The binder covered an exposed edge of the β-sheet of its target, an acylphosphatase from Chloroflexota, together with the helix beside it. All structures and outcomes here were computed rather than measured, so every effect on binding is a prediction.

Target sequence: MKQVRVKVLLEGRVQGVSMRYYTQRQASEVGVGGFVRNLSDGRVEAVFEGPQDKVDAMLEWCKTGAPSARIDSIALRYEEPEGRFTGFNVRY

Starting minibinder, 77 residues: QLRDALDVVFEALRNPEFHDLLEKNGIDTIIFNRGPPGEPTPDARELDAGAPDVLYINAGEVPTVEDALELARRKAQ

The predicted pose of the binder on its target:
């Protein structure tokens, strides 16, 4: 199965809306590794790594994100998979 | 709306031609936002939107998958 890794930077109303909780829950349900964290500039950073179809499902979810979120900007960066994640975690 | 333009970009990402254009021309970063044309976002401030490995998409400029393909073709040239 082709492995992919994508870094996602989300901007908008993305902090203070439980985005990290919902991202972790969704990623665990879909079955991708990686992490999500708040950045000091108000953005949310997430990394998704796993089978391409599952990472694509996470990217589709990121169009709306948490129920109360509003996504104004997305940056996607494709990176070389490292295979080092053992689950999906919130980072601080 | 940003949501409609995101649907276009992600639909284009599922298109083999779009993905092939990105890969073959070394484009590994797509920045998508709803800001005015030419005005940088916080993400753009960390990335040079004009860099050869970055495809910048403003929501008002790509209403269809074909528009996204055209942007990728122009960037690769």
């Amino acid at each position: 199965m082709k492995q992919v890794r994508v870094k996602v930077l989300l901007e908008g109303r993305v902090q203070g809306v439980s985005m990290r909780y919902y991202t972790q829950r969704q990623a665990s349900e879909v079955g991708v590794g990686g992490f999500v964290r708040n950045l000091s500039d108000g953005r949310v950073e997430a990394v998704f790594e796993g089978p391409q179809d599952k990472v694509d499902a996470m990217l589709e979810w990121c169009k709306t994100g948490a129920p109360s979120a509003r996504i104004d900007s997305i940056a996607l960066r494709y990176e070389e998979p490292e295979g080092r994640f053992t689950g999906f975690n919130v980072r601080y | 709306q940003l949501r409609d333009a995101l649907d276009v970009v992600f639909e284009a990402l599922r298109n083999p031609e779009f993905h092939d254009l990105l890969e073959k021309n070394g484009i590994d970063t797509i920045i998508f936002n709803r800001g005015p044309p030419g005005e940088p976002t916080p993400d753009a401030r960390e990335l040079d939107a004009g860099a050869p490995d970055v495809l910048y998409i403003n929501a008002g400029e790509v209403p269809t998958v074909e528009d996204a393909l055209e942007l990728a073709r122009r960037k690769a040239q």

The binder extended the target's sheet, with Asp28, Ile30, Phe32 and Arg34 making backbone hydrogen bonds to target Tyr78, Leu76, Ile74 and Asp72, respectively. Its first helix laid Leu6 and Phe10 over a patch formed by target Leu59, Lys63 and Ile74, while binder Asp7 and Arg14 formed salt bridges with target Lys63 and Glu60. Every change below was made in the binder.

## Round 1: positions 1, 34 and 46

In the modeling, p.Gln1Val, p.Arg34Gln and p.Glu46Lys together appeared to be neutral. Binder Gln34 kept the backbone pairing with target Asp72, which needs no particular side chain, and added a hydrogen bond to the backbone of target Ile71. Binder positions 1 and 46 had no steady contact before or after. The starting design remained the running best.

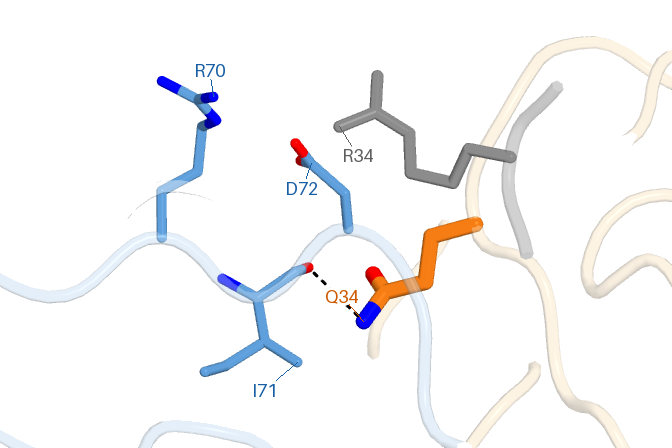
The p.Arg34Gln change beside target Arg70, Ile71 and Asp72, with the old side chain gray, the new one orange and target residues blue. Each close-up shows one of several predicted models, with close polar atoms joined by dashes; a bond that most other predictions lack is treated as absent in the text.

## Round 2: position 43

If tested, p.Asp43Ser should come out ahead of the running best. Binder Asp43, in the third helix, had sat near the similarly negative target Glu11. Serine instead hydrogen-bonded to Glu11 through both backbone and side chain, and also to target Arg43. Trading repulsion for hydrogen bonds probably explained the gain, and the change was carried forward.

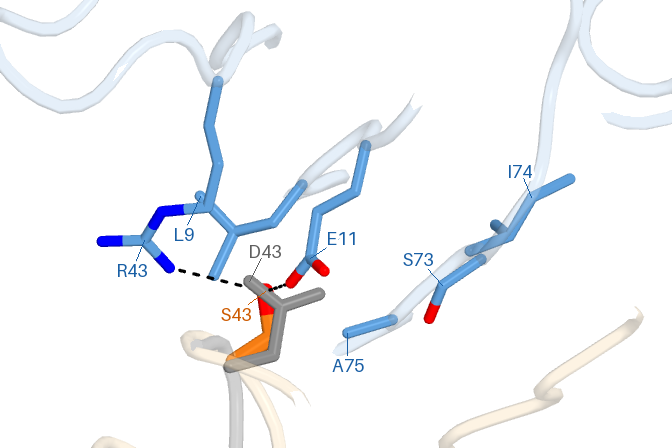
The p.Asp43Ser change near target Leu9, Glu11, Arg43 and Ser73.

## Round 3: positions 13, 29 and 42

The model said that p.Leu13Trp, p.Thr29Tyr and p.Pro42His together weakened the interface. Binder Trp13 and Tyr29 pressed against the target's edge strand around Leu76, which their predecessors had only grazed. Trp13 also hydrogen-bonded to target Asp56, and the backbone of binder His42 to target Glu11. However, binder Asp28 lost its backbone bond to target Tyr78, suggesting that the added bulk disturbed the end of the strand pairing. None was kept.

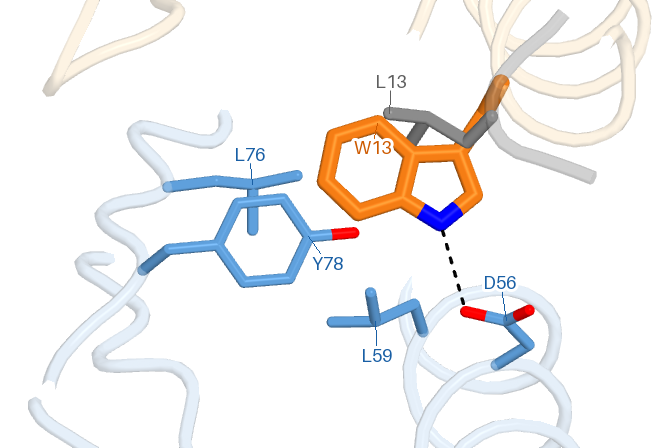
The p.Leu13Trp change with target Asp56, Leu59, Leu76 and Tyr78.

## Round 4: position 43

When p.Ser43Tyr was introduced into the running best, predicted binding was weakened. The ring lay against target Leu9, Arg43 and Ala75, and the backbone bond to target Glu11 survived. Serine's side-chain hydrogen bonds disappeared, though, and binder Ile31 came off target Ala75. Extra surface apparently could not replace a well-placed hydroxyl, so serine stayed.

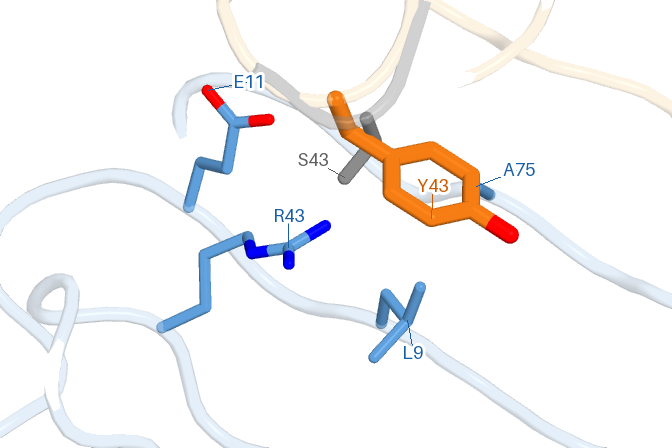
The p.Ser43Tyr change among target Leu9, Glu11, Arg43 and Ala75.

## Round 5: positions 7 and 31

Given p.Asp7Tyr and p.Ile31Leu, the binder was expected to bind worse. Binder Tyr7 only brushed target Lys63, with which aspartate had formed a salt bridge, whereas binder Leu31 met target Ala75 as isoleucine had. The lost charge pair was a plausible cause, although leucine also favors strands less than isoleucine does. Both changes were dropped.

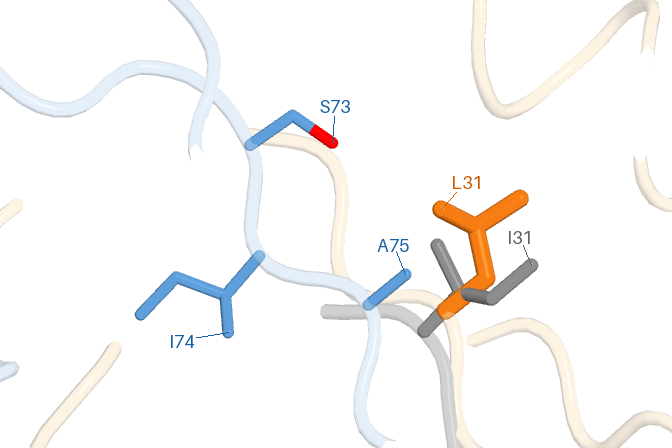
The p.Ile31Leu change opposite target Ser73, Ile74 and Ala75.

## Round 6: position 33

By the run's predictions, p.Asn33Phe appeared to be neutral. Binder Asn33, on the pairing strand, had skimmed target Asp72 and Ser73, and phenylalanine rested more fully on Ser73. Such a small polar residue probably offered the ring little hydrophobic surface to bury. The running best kept asparagine.

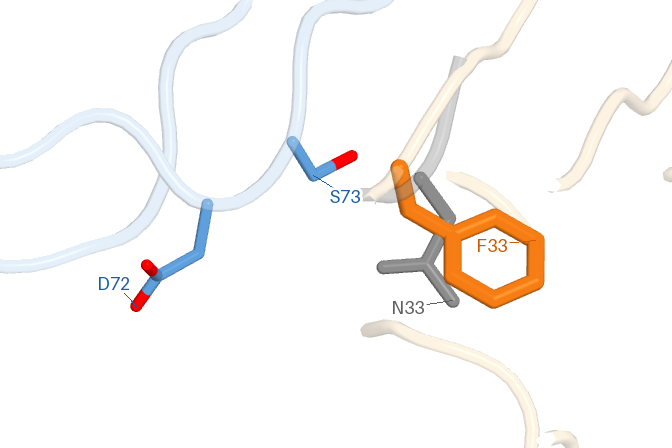
The p.Asn33Phe change beside target Asp72 and Ser73.

## Round 7: positions 29 and 46

In a test, p.Thr29Leu with p.Glu46Asp should fall behind the running best. Binder Leu29 made fuller contact along target Ala75 to Arg77, but binder Asp28 again lost its backbone bond to target Tyr78. In the running best, binder Glu46 formed a salt bridge with target Arg43. The shorter aspartate hardly reached that arginine, and binder Ser43 lost its bond to it too. Either site could have been responsible, and neither change was retained.

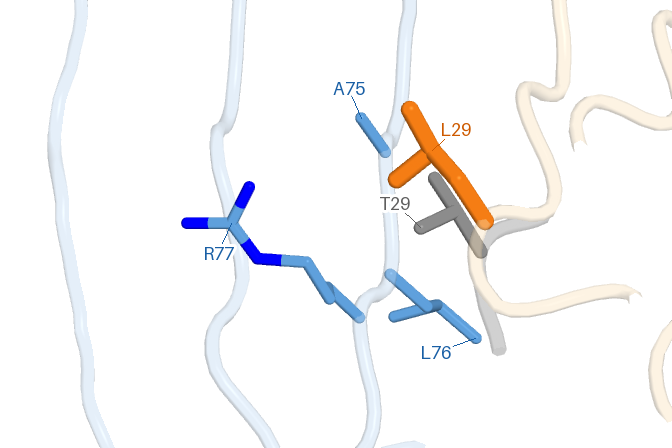
The p.Thr29Leu change along target Ala75, Leu76 and Arg77.

## Round 8: position 42

According to the model, p.Pro42Lys strengthened the interface. Binder Pro42 had leaned on target Glu11 and Arg43. Lysine preserved those contacts, reached target Asp41 and hydrogen-bonded to its backbone, while its own backbone bonded to Glu11. Proline lacks an amide hydrogen to donate, so the gain plausibly came from supplying one, along with a long, positive side chain in an acidic neighborhood. This became the running best.

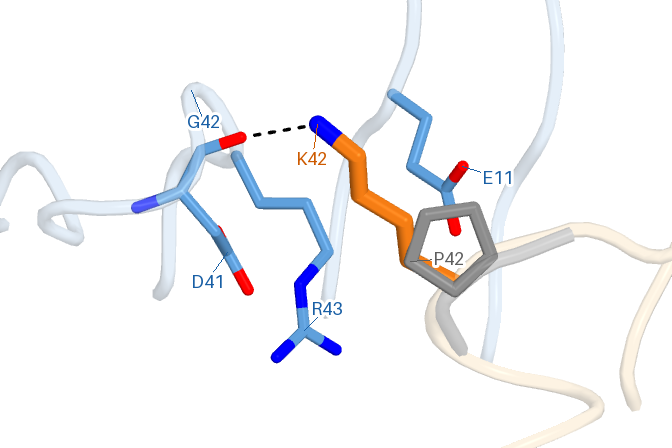
The p.Pro42Lys change with target Glu11, Asp41, Gly42 and Arg43.

## Round 9: position 30

When p.Ile30Val entered the running best, computed binding was left essentially unchanged. Both residues made the same backbone pairing with target Leu76. Both are also β-branched and well suited to strands, which may be why removing a carbon mattered little. Isoleucine stayed.

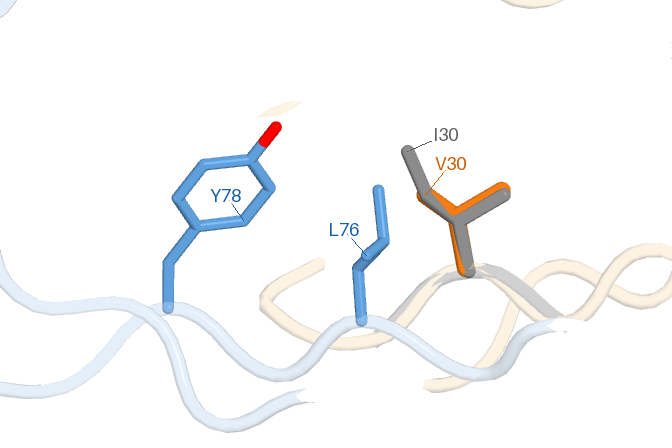
The p.Ile30Val change near target Leu76 and Tyr78.

## Round 10: positions 13, 34 and 46

With p.Leu13Val, p.Arg34Met and p.Glu46Arg, the binder was predicted to bind far worse. Binder Val13 still touched target Tyr78, but binder Met34 lost the hydrogen bond that arginine by then made to the backbone of target Ile71. Binder Arg46 gained a salt bridge with target Asp41, yet put a positive charge beside target Arg43, glutamate's former partner. The missing bond and the repulsion may both have contributed, and the set was discarded.

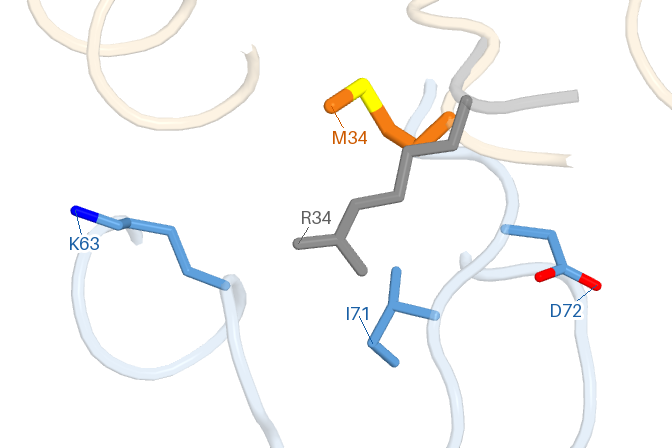
The p.Arg34Met change with target Lys63, Ile71 and Asp72.

## Round 11: positions 13 and 32

As modeled, p.Leu13Tyr with p.Phe32Thr appeared to compromise binding severely. Binder Tyr13 added hydrogen bonds to target Asp56 and Tyr78, and binder Thr32 kept the backbone bonds to target Ser73 and Ile74 while adding a side-chain bond to the latter. The contacts did not explain the decline, though removing an aromatic ring might have loosened the packing. Neither change was kept.

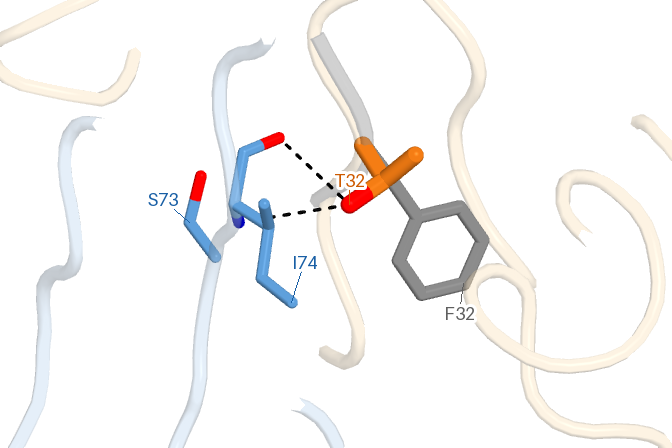
The p.Phe32Thr change opposite target Ser73 and Ile74.

## Round 12: position 43

If tested, p.Ser43Gly should come out far behind the running best. Glycine made no steady contact, giving up serine's hydrogen bonds to target Glu11 and Arg43, and binder Lys42 no longer lay against Glu11. New contacts from binder Phe32 and Thr41 evidently did not compensate. Besides lacking the hydroxyl, flexible glycine may have unsettled the third helix. Serine was retained.

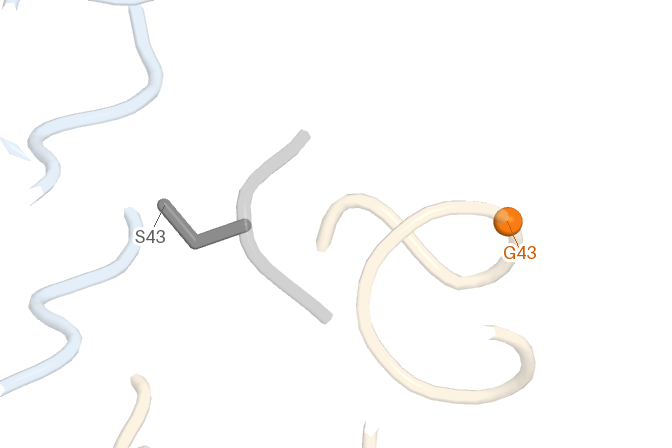
The p.Ser43Gly change, with the old binder laid onto the new pose and no target residue near enough to draw.

## Round 13: positions 7 and 28

The model indicated that p.Asp7Tyr plus p.Asp28Trp weakened the interface. Binder Trp28 spread across target Lys7, Leu9 and Ala75 to Arg77, but forfeited the backbone bond to target Tyr78. Binder Tyr7 again lost the salt bridge to target Lys63. Broad contact seemed a poor exchange for these specific polar links, and both changes were set aside.

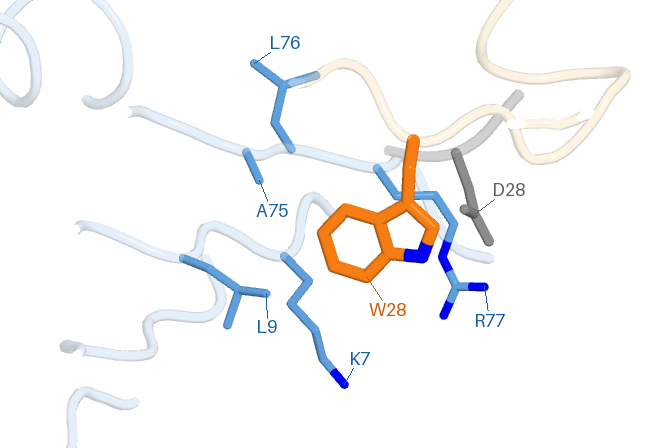
The p.Asp28Trp change with target Lys7, Leu9 and Ala75 to Arg77, the old binder laid onto the new pose.

## Round 14: positions 29, 30 and 42

When p.Thr29Tyr, p.Ile30Trp and p.Lys42Asn were introduced, predicted binding was greatly weakened. The new rings covered target Leu76 to Tyr78, but binder Ile31 lost contact with target Ala75. Binder Asn42 scarcely reached target Glu11 and Arg43 and made none of lysine's hydrogen bonds. Crowding on the strand, the shorter side chain at 42, or both could have been at fault. The running best stood.

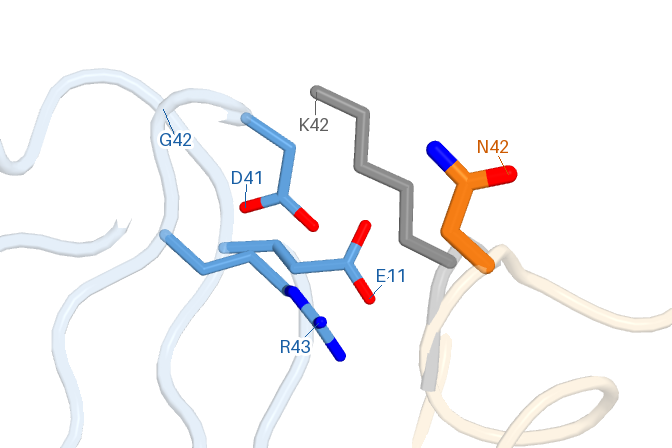
The p.Lys42Asn change near target Glu11, Asp41, Gly42 and Arg43.

## Round 15: positions 19, 28 and 35

Given p.His19Arg, p.Asp28Asn and p.Gly35Arg, the binder was expected to bind better. In the second helix, binder Arg19 exchanged histidine's contact with target Tyr78 for a salt bridge to target Asp56. Binder Arg35 paired with target Glu11 and Asp72 from a loop where glycine had offered almost nothing. Binder Asn28 preserved the backbone bond to Tyr78, and binder Asp53 gained a salt bridge to target Arg77. Better charge matching was the likely reason, though no single change could be credited. All three were carried forward.

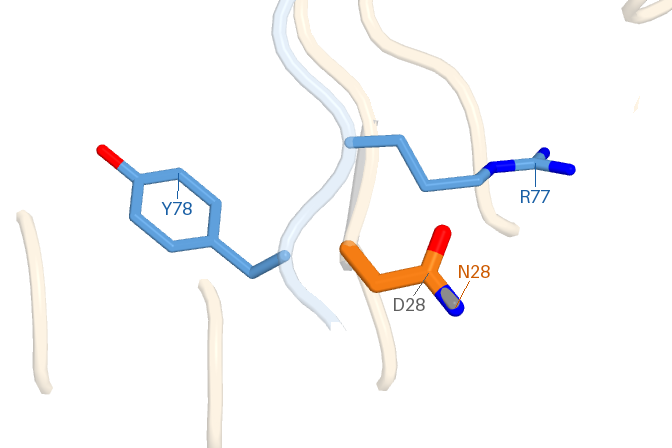
The p.Asp28Asn change beside target Arg77 and Tyr78.

## Round 16: positions 10, 19 and 47

In the computed structures, p.Phe10Tyr, p.Arg19Gln and p.Leu47Ile together appeared to compromise binding badly. Binder Tyr10 hydrogen-bonded to the backbone of target Leu59 but left target Leu76, bringing a hydroxyl into a largely greasy patch. Binder Gln19 lost the salt bridge to target Asp56, and the one from binder Asp53 to target Arg77 also vanished. Binder position 47 stayed peripheral, making the other two changes the likelier causes. None was kept.

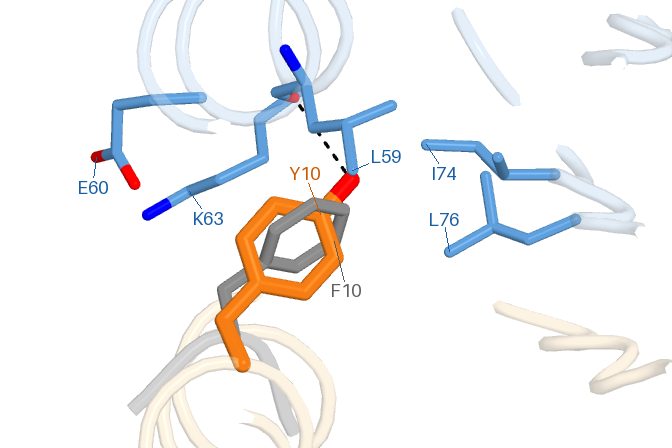
The p.Phe10Tyr change among target Leu59, Glu60, Lys63, Ile74 and Leu76.

## Round 17: positions 41 and 63

Put to a test, p.Thr41Ser with p.Pro63Lys should come out ahead of the running best. Binder Ser41 hydrogen-bonded to target Ser73, where threonine had simply rested. Binder Phe10 and Ile30 also settled against target Ile74 and Tyr78, respectively. Binder position 63, in a loop, had no steady target contact in either form but could have acted through the fold, so the credit belonged to the pair. Both were carried forward.

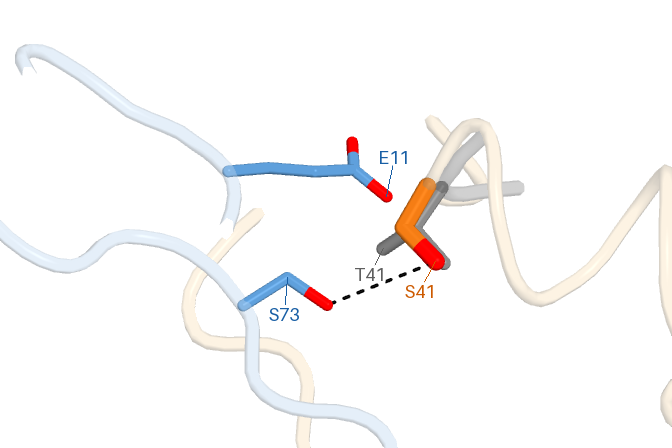
The p.Thr41Ser change near target Glu11 and Ser73.

## Round 18: position 32

The model said that p.Phe32Ala weakened the interface sharply. Alanine kept the backbone bonds to target Ser73 and Ile74, but the surrounding contacts shifted. Although some were gained, binder Ile30 left target Tyr78 and binder Ser41 lost its bond to Ser73. The ring therefore probably supported the packing that positioned other interface residues. Phenylalanine stayed.

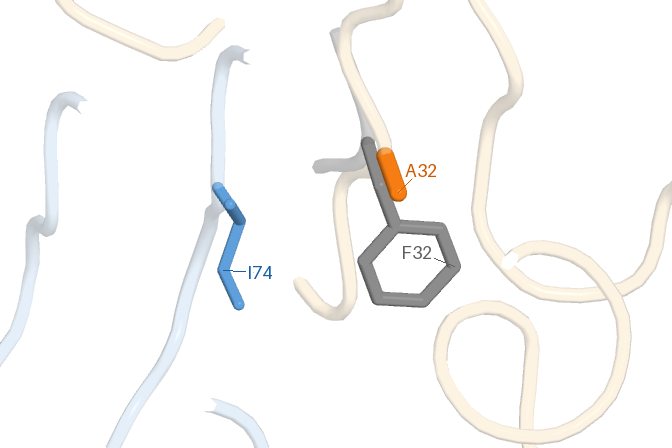
The p.Phe32Ala change opposite target Ile74.

## The resulting design

The best design overall came from round 17 and was predicted to bind far better than the start. It carried p.His19Arg, p.Asp28Asn, p.Gly35Arg, p.Thr41Ser, p.Pro42Lys, p.Asp43Ser and p.Pro63Lys.

Final sequence: QLRDALDVVFEALRNPEFRDLLEKNGINTIIFNRRPPGEPSKSARELDAGAPDVLYINAGEVKTVEDALELARRKAQ

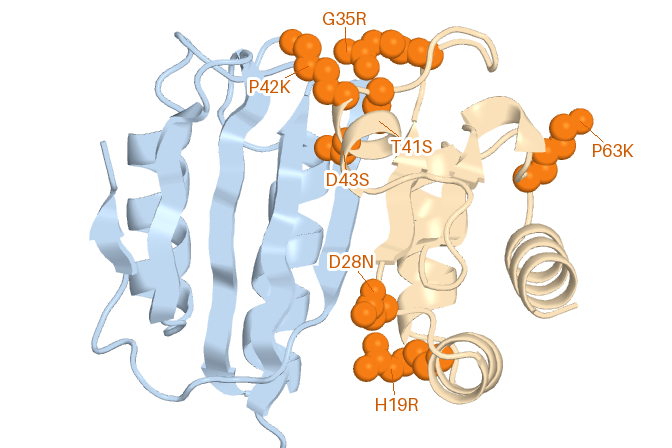
The whole final complex, with the target pale blue, the binder pale orange and side chains that differ from the start as orange spheres.

The predictions favored unbroken backbone pairing from binder positions 28, 30, 32 and 34 to the target's sheet edge. Along that stretch they preferred phenylalanine at 32 and accepted isoleucine or valine at 30. Beside it, the best design kept hydrophobic Leu6 and Phe10 against the target's helix and strand, flanked by charged Asp7 and Arg14.

Around target Glu11 and Arg43, the predictions most clearly favored a small hydroxyl at binder position 43 and lysine at 42, each tested alone. Support for binder Ser41, Glu46 and arginines at 19 and 35 came only from combined changes.

The predictions argued against aspartate, tyrosine or glycine at binder position 43 and small residues at 32. With less certainty, they also disfavored bulky residues at 28 to 30, and giving up a salt bridge or backbone hydrogen bond merely to cover more of the target.